# Reading a minibinder's interface with a glutathione S-transferase domain protein

The target was a glutathione S-transferase domain protein from Alphaproteobacteria, and the starting design was a 93-residue minibinder.

Target sequence: MITLYGVLRSRAARNVWLAKELGLSFTRVPVIQAYRLPDPLAADAPLNTASPAFRAINPNGRIPALVDGDLTLCESFAINLYLARKHGGPLAPADLREDGLMTMWSLWAVTECEPHGLAILLHSGGERSESDRRTVATAIETLRPAFAVLEAALRKAGGFLVGGRFTVADINVAEVLRYAQPATAFLAEHPAIGAWLNACQARPAFREMMAERSTEPA

Starting design: GASLNVRMTRAVYEVIKKAWAEAEKNLKKKGSDDEEALAKDFFRALDEKLKEKGLEEEFSFSLSKASGMSALDKLKALQQVFKKHEREIMRDI

Computed backbone of the complex, before any changes:
Amino acid sequence: MITLYGVLRSRAARNVWLAKELGLSFTRVPVIQAYRLPDPLAADAPLNTASPAFRAINPNGRIPALVDGDLTLCESFAINLYLARKHGGPLAPADLREDGLMTMWSLWAVTECEPHGLAILLHSGGERSESDRRTVATAIETLRPAFAVLEAALRKAGGFLVGGRFTVADINVAEVLRYAQPATAFLAEHPAIGAWLNACQARPAFREMMAERSTEPA
Amino acid sequence: GASLNVRMTRAVYEVIKKAWAEAEKNLKKKGSDDEEALAKDFFRALDEKLKEKGLEEEFSFSLSKASGMSALDKLKALQQVFKKHEREIMRDI
Repeated sequence: MITLYGVLRSRAARNVWLAKELGLSFTRVPVIQAYRLPDPLAADAPLNTASPAFRAINPNGRIPALVDGDLTLCESFAINLYLARKHGGPLAPADLREDGLMTMWSLWAVTECEPHGLAILLHSGGERSESDRRTVATAIETLRPAFAVLEAALRKAGGFLVGGRFTVADINVAEVLRYAQPATAFLAEHPAIGAWLNACQARPAFREMMAERSTEPA
Repeated sequence: GASLNVRMTRAVYEVIKKAWAEAEKNLKKKGSDDEEALAKDFFRALDEKLKEKGLEEEFSFSLSKASGMSALDKLKALQQVFKKHEREIMRDI
């Protein structure tokens, strides 16, 4: 029995997307981020990342976490790579070479892209100060070399990152690139990234996951 | 320094950004670069926006031994907490 801990309005959405692509049965236990609650340790607080019961599962106090028998995993991309490898099929690496590439792209997205994509996401909404605009501009310039690498890789591969097909690597990288989507002009400079991200997000499993996510309370 | 005690939800984080943008815009309209005036207008705007959205209970900001601190000093202290909270949001978004 696989249990995934986390609300859909979190990085746990990455794992739910993959699970839907695989047709995987699992139990999901909602765990909300403590920073979204006015008092996460109140007696009537919902289960959250500060709850002692959740910290017994993941001492880091972060979502997602996965339990599969006696195995406990955290890190959303590690969970995705694990699930793909366990279940096999076209989303999984076919051999050690593909496994290395999928791991490489997943780590690359976290280290080269994710903090800067999040800066864009968090500073692009609503009424923006001059500081917000500078933060977004700096994040875009920092991302530019990484976007050039990804654009070239997608052009060479002809659509998807590894193996000429949609795989777990695309899920992991696309979920980081989603943070940068508010930078519409910057994304438009990279047509292969744009087409690839649209193709990933057009998939029924992604749309189902996002529809479920949209019904969750704040 | 003063000891900082701040409680801030994600909703309050977003309101703080809006209050800053309003205060910055107001100061630009006056052609002023008076940082103390900017800080005072920021806290005025923040109080208004928190009331408007019903978020007073989700935000507390106090500085132990803070009696007599200028608005600018209070703003600088809040900015450090804001940056820490932003990093927590990024870690758990």

The binder engaged the target mainly through helix 1, helix 3 and its C-terminus. Helix 1 ran from target Y35 past L122 to S129 and E130. The end of helix 3 and the terminal residue lay against target L118, A119 and L122, with backbone hydrogen bonds to target R11 and Q33.

All structures and binding effects here were computed, not measured, with a model's score judging each interface. Each mutant was built on the best design so far and compared with it.

## 1. R91E

Binder R91, in helix 3, hydrogen-bonded through its backbone to target R11 and rested against target R62 despite their shared positive charge.

Predicted affinity was lower with glutamate, and the mutant could not be placed reliably. Charge alone would have favored an acid beside R62, so the contacts leave this result unexplained.

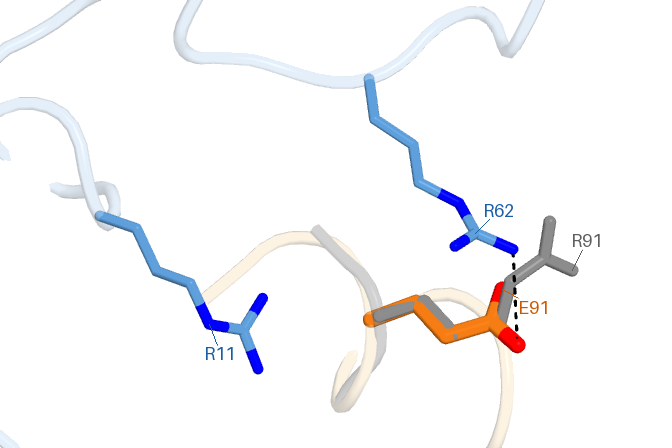
R91E near target R11 and R62, with the old side chain gray, the new one orange and target residues blue. Each close-up shows one of several predicted models, with close polar atoms joined by dashes; the discussion ignores those that don't recur across predictions.

## 2. E86S + D92E

In helix 3, binder E86 hydrogen-bonded to target H123. Binder D92 lay against target Y35, its backbone bonded to target Q33.

The pair was far inferior by the score and gave no dependable pose. Serine may have been too short to reach H123, or glutamate too long for the space beside Y35.

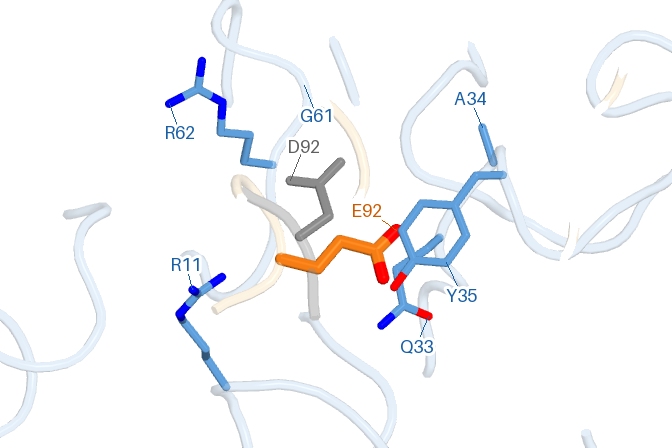
D92E laid onto the earlier design's pose, near target Q33, Y35 and R62.

## 3. R7S + D92Q

Binder R7, in strand 1, hydrogen-bonded to the backbone of target P38, while binder D92 met target Q33 and Y35.

This combination was computed to be strongly unfavorable, and its placement was uncertain. Losing arginine's reach or lengthening residue 92 could each have been responsible.

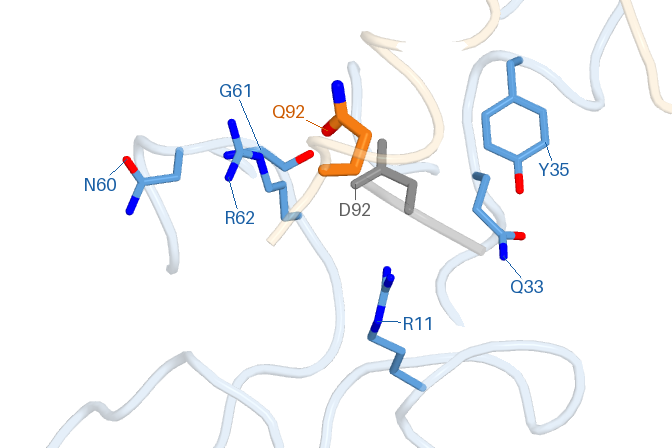
D92Q laid onto the earlier design's pose, near target R11, Q33 and Y35.

## 4. Y13W + K17I

In helix 1, binder Y13 only grazed target L122 and H123, and binder K17 hydrogen-bonded to the backbone of L122.

Predicted affinity was much lower, with no trustworthy pose. Isoleucine cannot donate lysine's side-chain hydrogen bond, a plausible cost, although this mutant could not separate it from the added bulk of tryptophan.

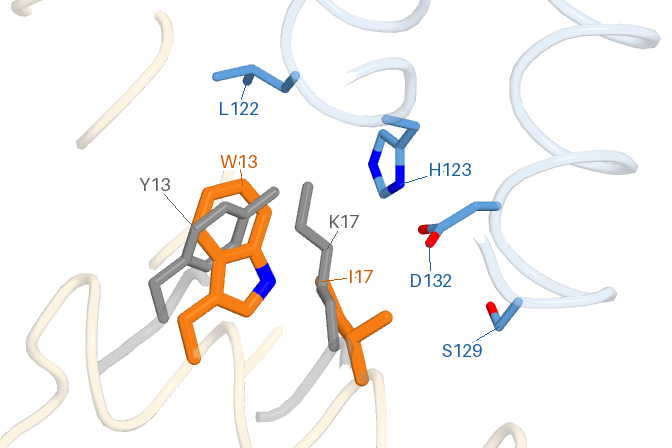
Y13W and K17I near target L122, H123, S129 and D132.

## 5. E24T

Binder E24, in helix 1, lay against target S129 and E130. It hydrogen-bonded to the backbone of E130, close to that residue's own negative charge.

Threonine was far inferior by the score, and the binding geometry became uncertain. Glutamate's reach to the loop backbone probably outweighed any repulsion. Threonine, being branched at its beta carbon, also suits helices less well.

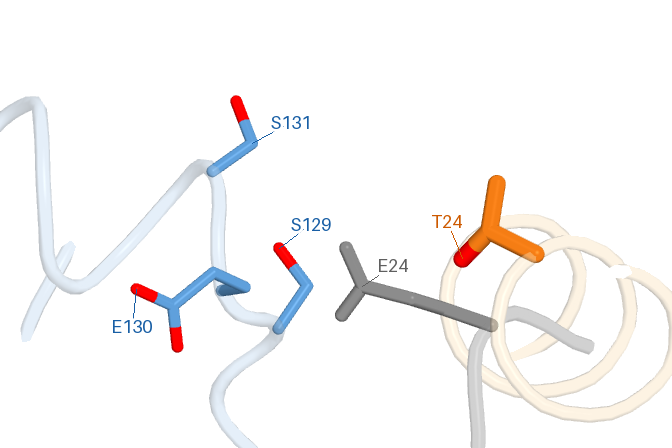
E24T near target S129, E130 and S131.

## 6. R91K + D92I

Binder R91 contacted target R11 and R62, and its neighbor D92 contacted target Q33 and Y35.

The substitutions were computed to be highly unfavorable, leaving no reliable pose. Retaining a positive charge at 91 did not preserve the interface, though a branched, nonpolar isoleucine in the polar surroundings of 92 could also explain the loss.

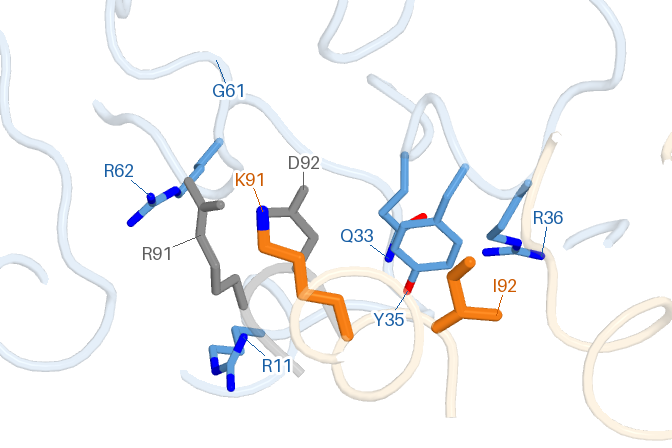
R91K and D92I laid onto the earlier design's pose, near target R11, Q33, Y35 and R62.

## 7. R10Y + M90E

Binder R10, in helix 1, rested on target Y35 and shared a backbone hydrogen bond with it. Binder M90, in helix 3, nestled against target L118, A119 and L122, its backbone bonded to target R11.

Predicted affinity was lower, and the pose was unresolved. Putting a charge against that hydrophobic patch was probably costly, but M90E was not tested alone.

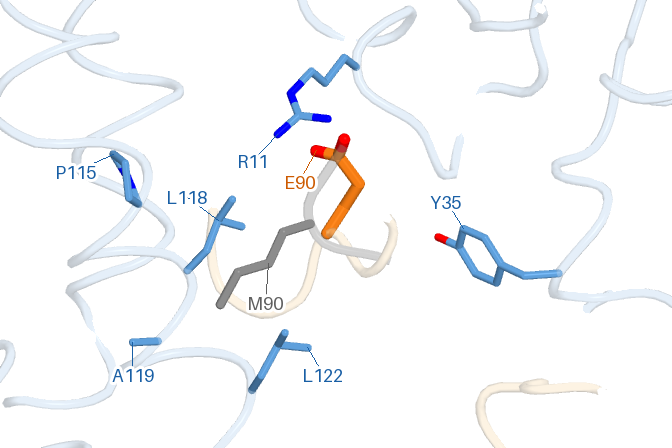
M90E laid onto the earlier design's pose, near target L118, A119 and L122.

## 8. I93F

The binder's terminal residue, I93, touched target L118 and made a backbone-to-backbone hydrogen bond with target R11.

Phenylalanine was far superior by the score, and this mutant became the best design so far. F93 contacted target L118, L121 and Y179, and its backbone now bonded to target Q33, while binder D92 lost its bond to that residue. Binder M90 exchanged target A119 for P115. The larger, flat ring probably filled a hydrophobic recess that isoleucine had only partly occupied.

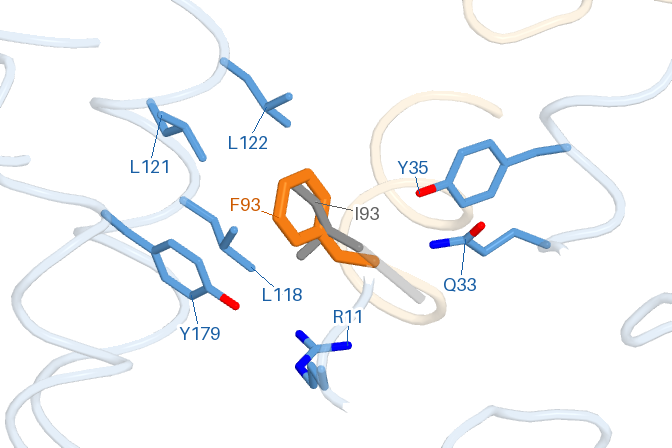
I93F near target Q33, L118, L121 and Y179.

## 9. D92N

With F93 in place, binder D92 lay against target Y35 and formed a salt bridge with target R62.

Predicted affinity was essentially unchanged with asparagine, so D92 stayed. N92 touched R62 without the salt bridge. Its backbone hydrogen-bonded to target Q33 and Y35, and it also bonded to target T49 and the backbones of G61 and I63. These bonds may have offset the lost charge pair, suggesting that a short polar residue could serve here without being acidic.

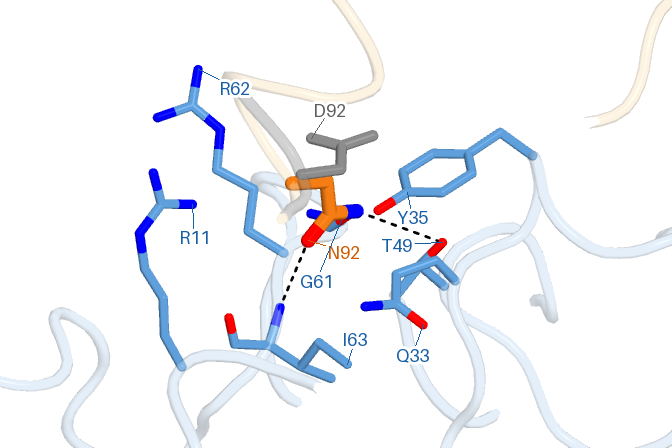
D92N near target Q33, Y35, T49, G61, R62 and I63.

## 10. R10F + W20Q

In helix 1, binder R10 met target Y35 through packing and a backbone hydrogen bond. Binder W20 merely brushed target S129 and S131.

The pair was computed to be favorable and was carried forward alongside I93F. F10 kept both interactions with Y35 and added target R36 and L122, while Q20 settled against S129. Binder E86 gained packing with target H123, whereas binder I89 lost it with L122 and binder E24 with target E130. A ring bridging Y35 and L122 may have helped, as may a smaller polar residue beside the loop, but neither substitution was isolated.

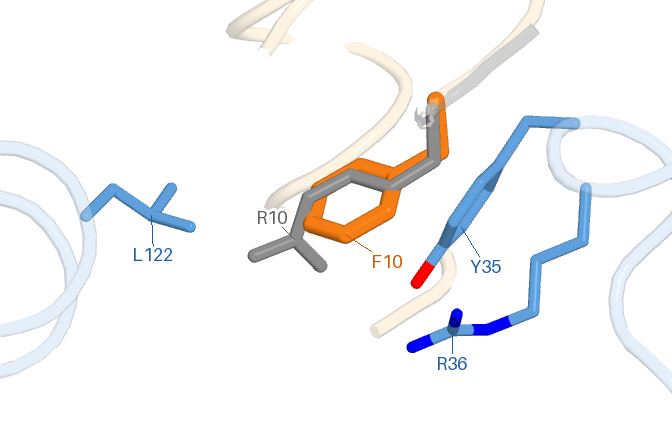
R10F near target Y35, R36 and L122.

## 11. Y13W

Binder Y13 still made only glancing contact with target L122 and H123.

Tryptophan was about equivalent by the score and was not kept. W13 leaned more fully on both residues, and binder T9 gained contact with target R36 and L37, so more contact did not ensure higher predicted affinity. This tolerance pointed toward K17I as the problem in mutant 4, although the background had since changed.

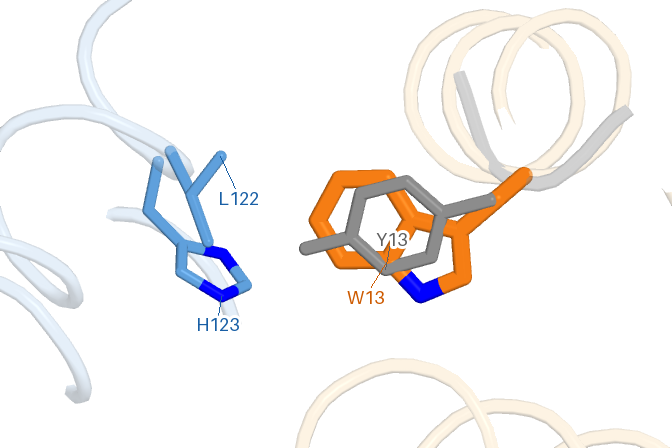
Y13W near target L122 and H123.

## 12. E86H + R91Q

Binder E86 both touched and hydrogen-bonded to target H123, while binder R91 still met target R11 and R62.

Predicted affinity was much lower, and no convincing pose emerged. Histidine may have fitted poorly against H123, or glutamine may have been an inadequate replacement for arginine. Both positions had appeared in earlier unfavorable mutants, so either could have contributed.

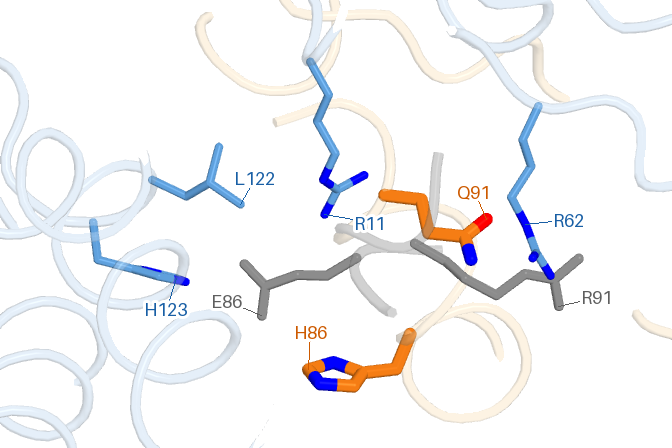
E86H and R91Q laid onto the earlier design's pose, near target R11, R62 and H123.

## 13. S3N + K84A

Neither binder S3, in a loop, nor binder K84, in helix 3, had persistent contact with the target.

The pair was computed to be roughly neutral and was not adopted. N3 and A84 also lacked lasting contacts, which likely explains the indifference.

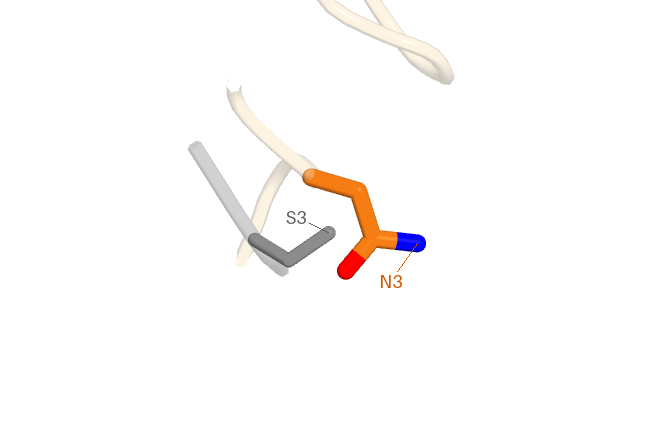
S3N, with no target residue close enough to be drawn.

## 14. E24S + F93E

Binder E24 touched target S129 and bonded to the backbone of target E130. Binder F93 lay against target L118, L121 and Y179, its backbone bonded to target Q33.

This mutant was far inferior by the score. S24 kept S129 but lost the hydrogen bond. E93 touched target R11, L118 and Y179 but not L121, and its backbone bond moved to R11. Binder F10, Q20 and M90 lost contact with target L122, S129 and P115, respectively, although I89 regained L122 and M90 regained A119. Both a shortened residue 24, as in mutant 5, and a charge in the hydrophobic recess were plausible causes.

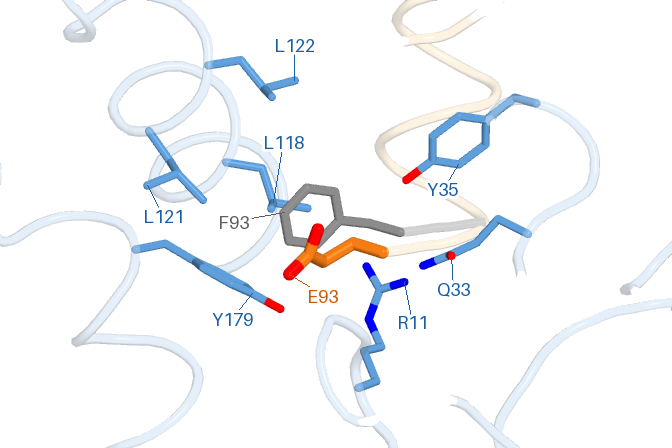
F93E near target R11, L118, L121 and Y179.

## 15. D92W + F93Q

Binder D92 touched target Y35 and paired with target R62, while binder F93 occupied the recess lined by target L118, L121 and Y179.

The combination was computed to be strongly unfavorable and could not be positioned with confidence. Tryptophan may have crowded a small polar site, and glutamine may have poorly replaced the ring's hydrophobic surface.

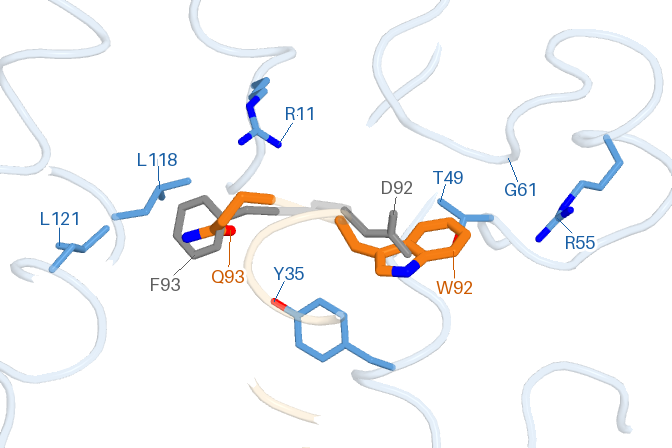
D92W and F93Q near target Y35, T49, L118 and L121.

## What this target wants from a binder

The best design overall was mutant 10, carrying R10F + W20Q + I93F. It had a confidently modelled interface and much higher predicted affinity than the start.

Final design: GASLNVRMTFAVYEVIKKAQAEAEKNLKKKGSDDEEALAKDFFRALDEKLKEKGLEEEFSFSLSKASGMSALDKLKALQQVFKKHEREIMRDF

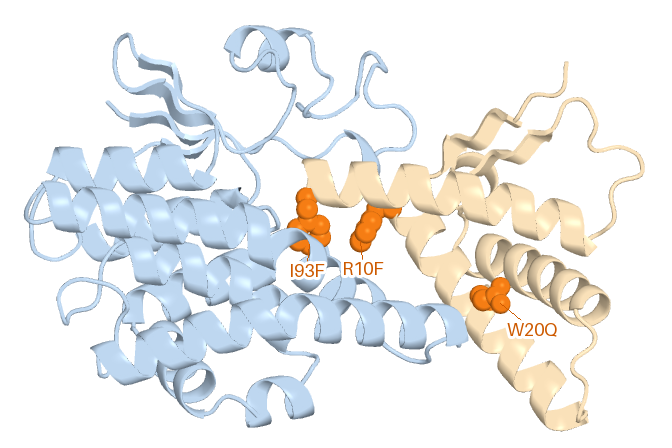
The final complex, with the target pale blue, the binder pale orange and side chains that differ from the start as orange spheres.

The predictions most clearly favored an aromatic ring at binder position 93, against target L118, L121 and Y179. Beside it, they were consistent with a hydrophobic M90 against target P115, L118 and L122, and a short polar residue, aspartate or asparagine, at 92. In helix 1, they favored F10 near target Y35 together with Q20 at target S129.

The predictions also favored keeping binder E24 and R91, even though each started near a like charge. Binder K17 and E86, hydrogen-bonded to the target's L122 backbone and H123, appeared worth retaining, on evidence from paired substitutions only. Changes to avoid, by these predictions, were shortening residue 24 and reversing the charge at 91, and, less certainly, enlarging residue 92 or putting polar or charged side chains at 90 and 93.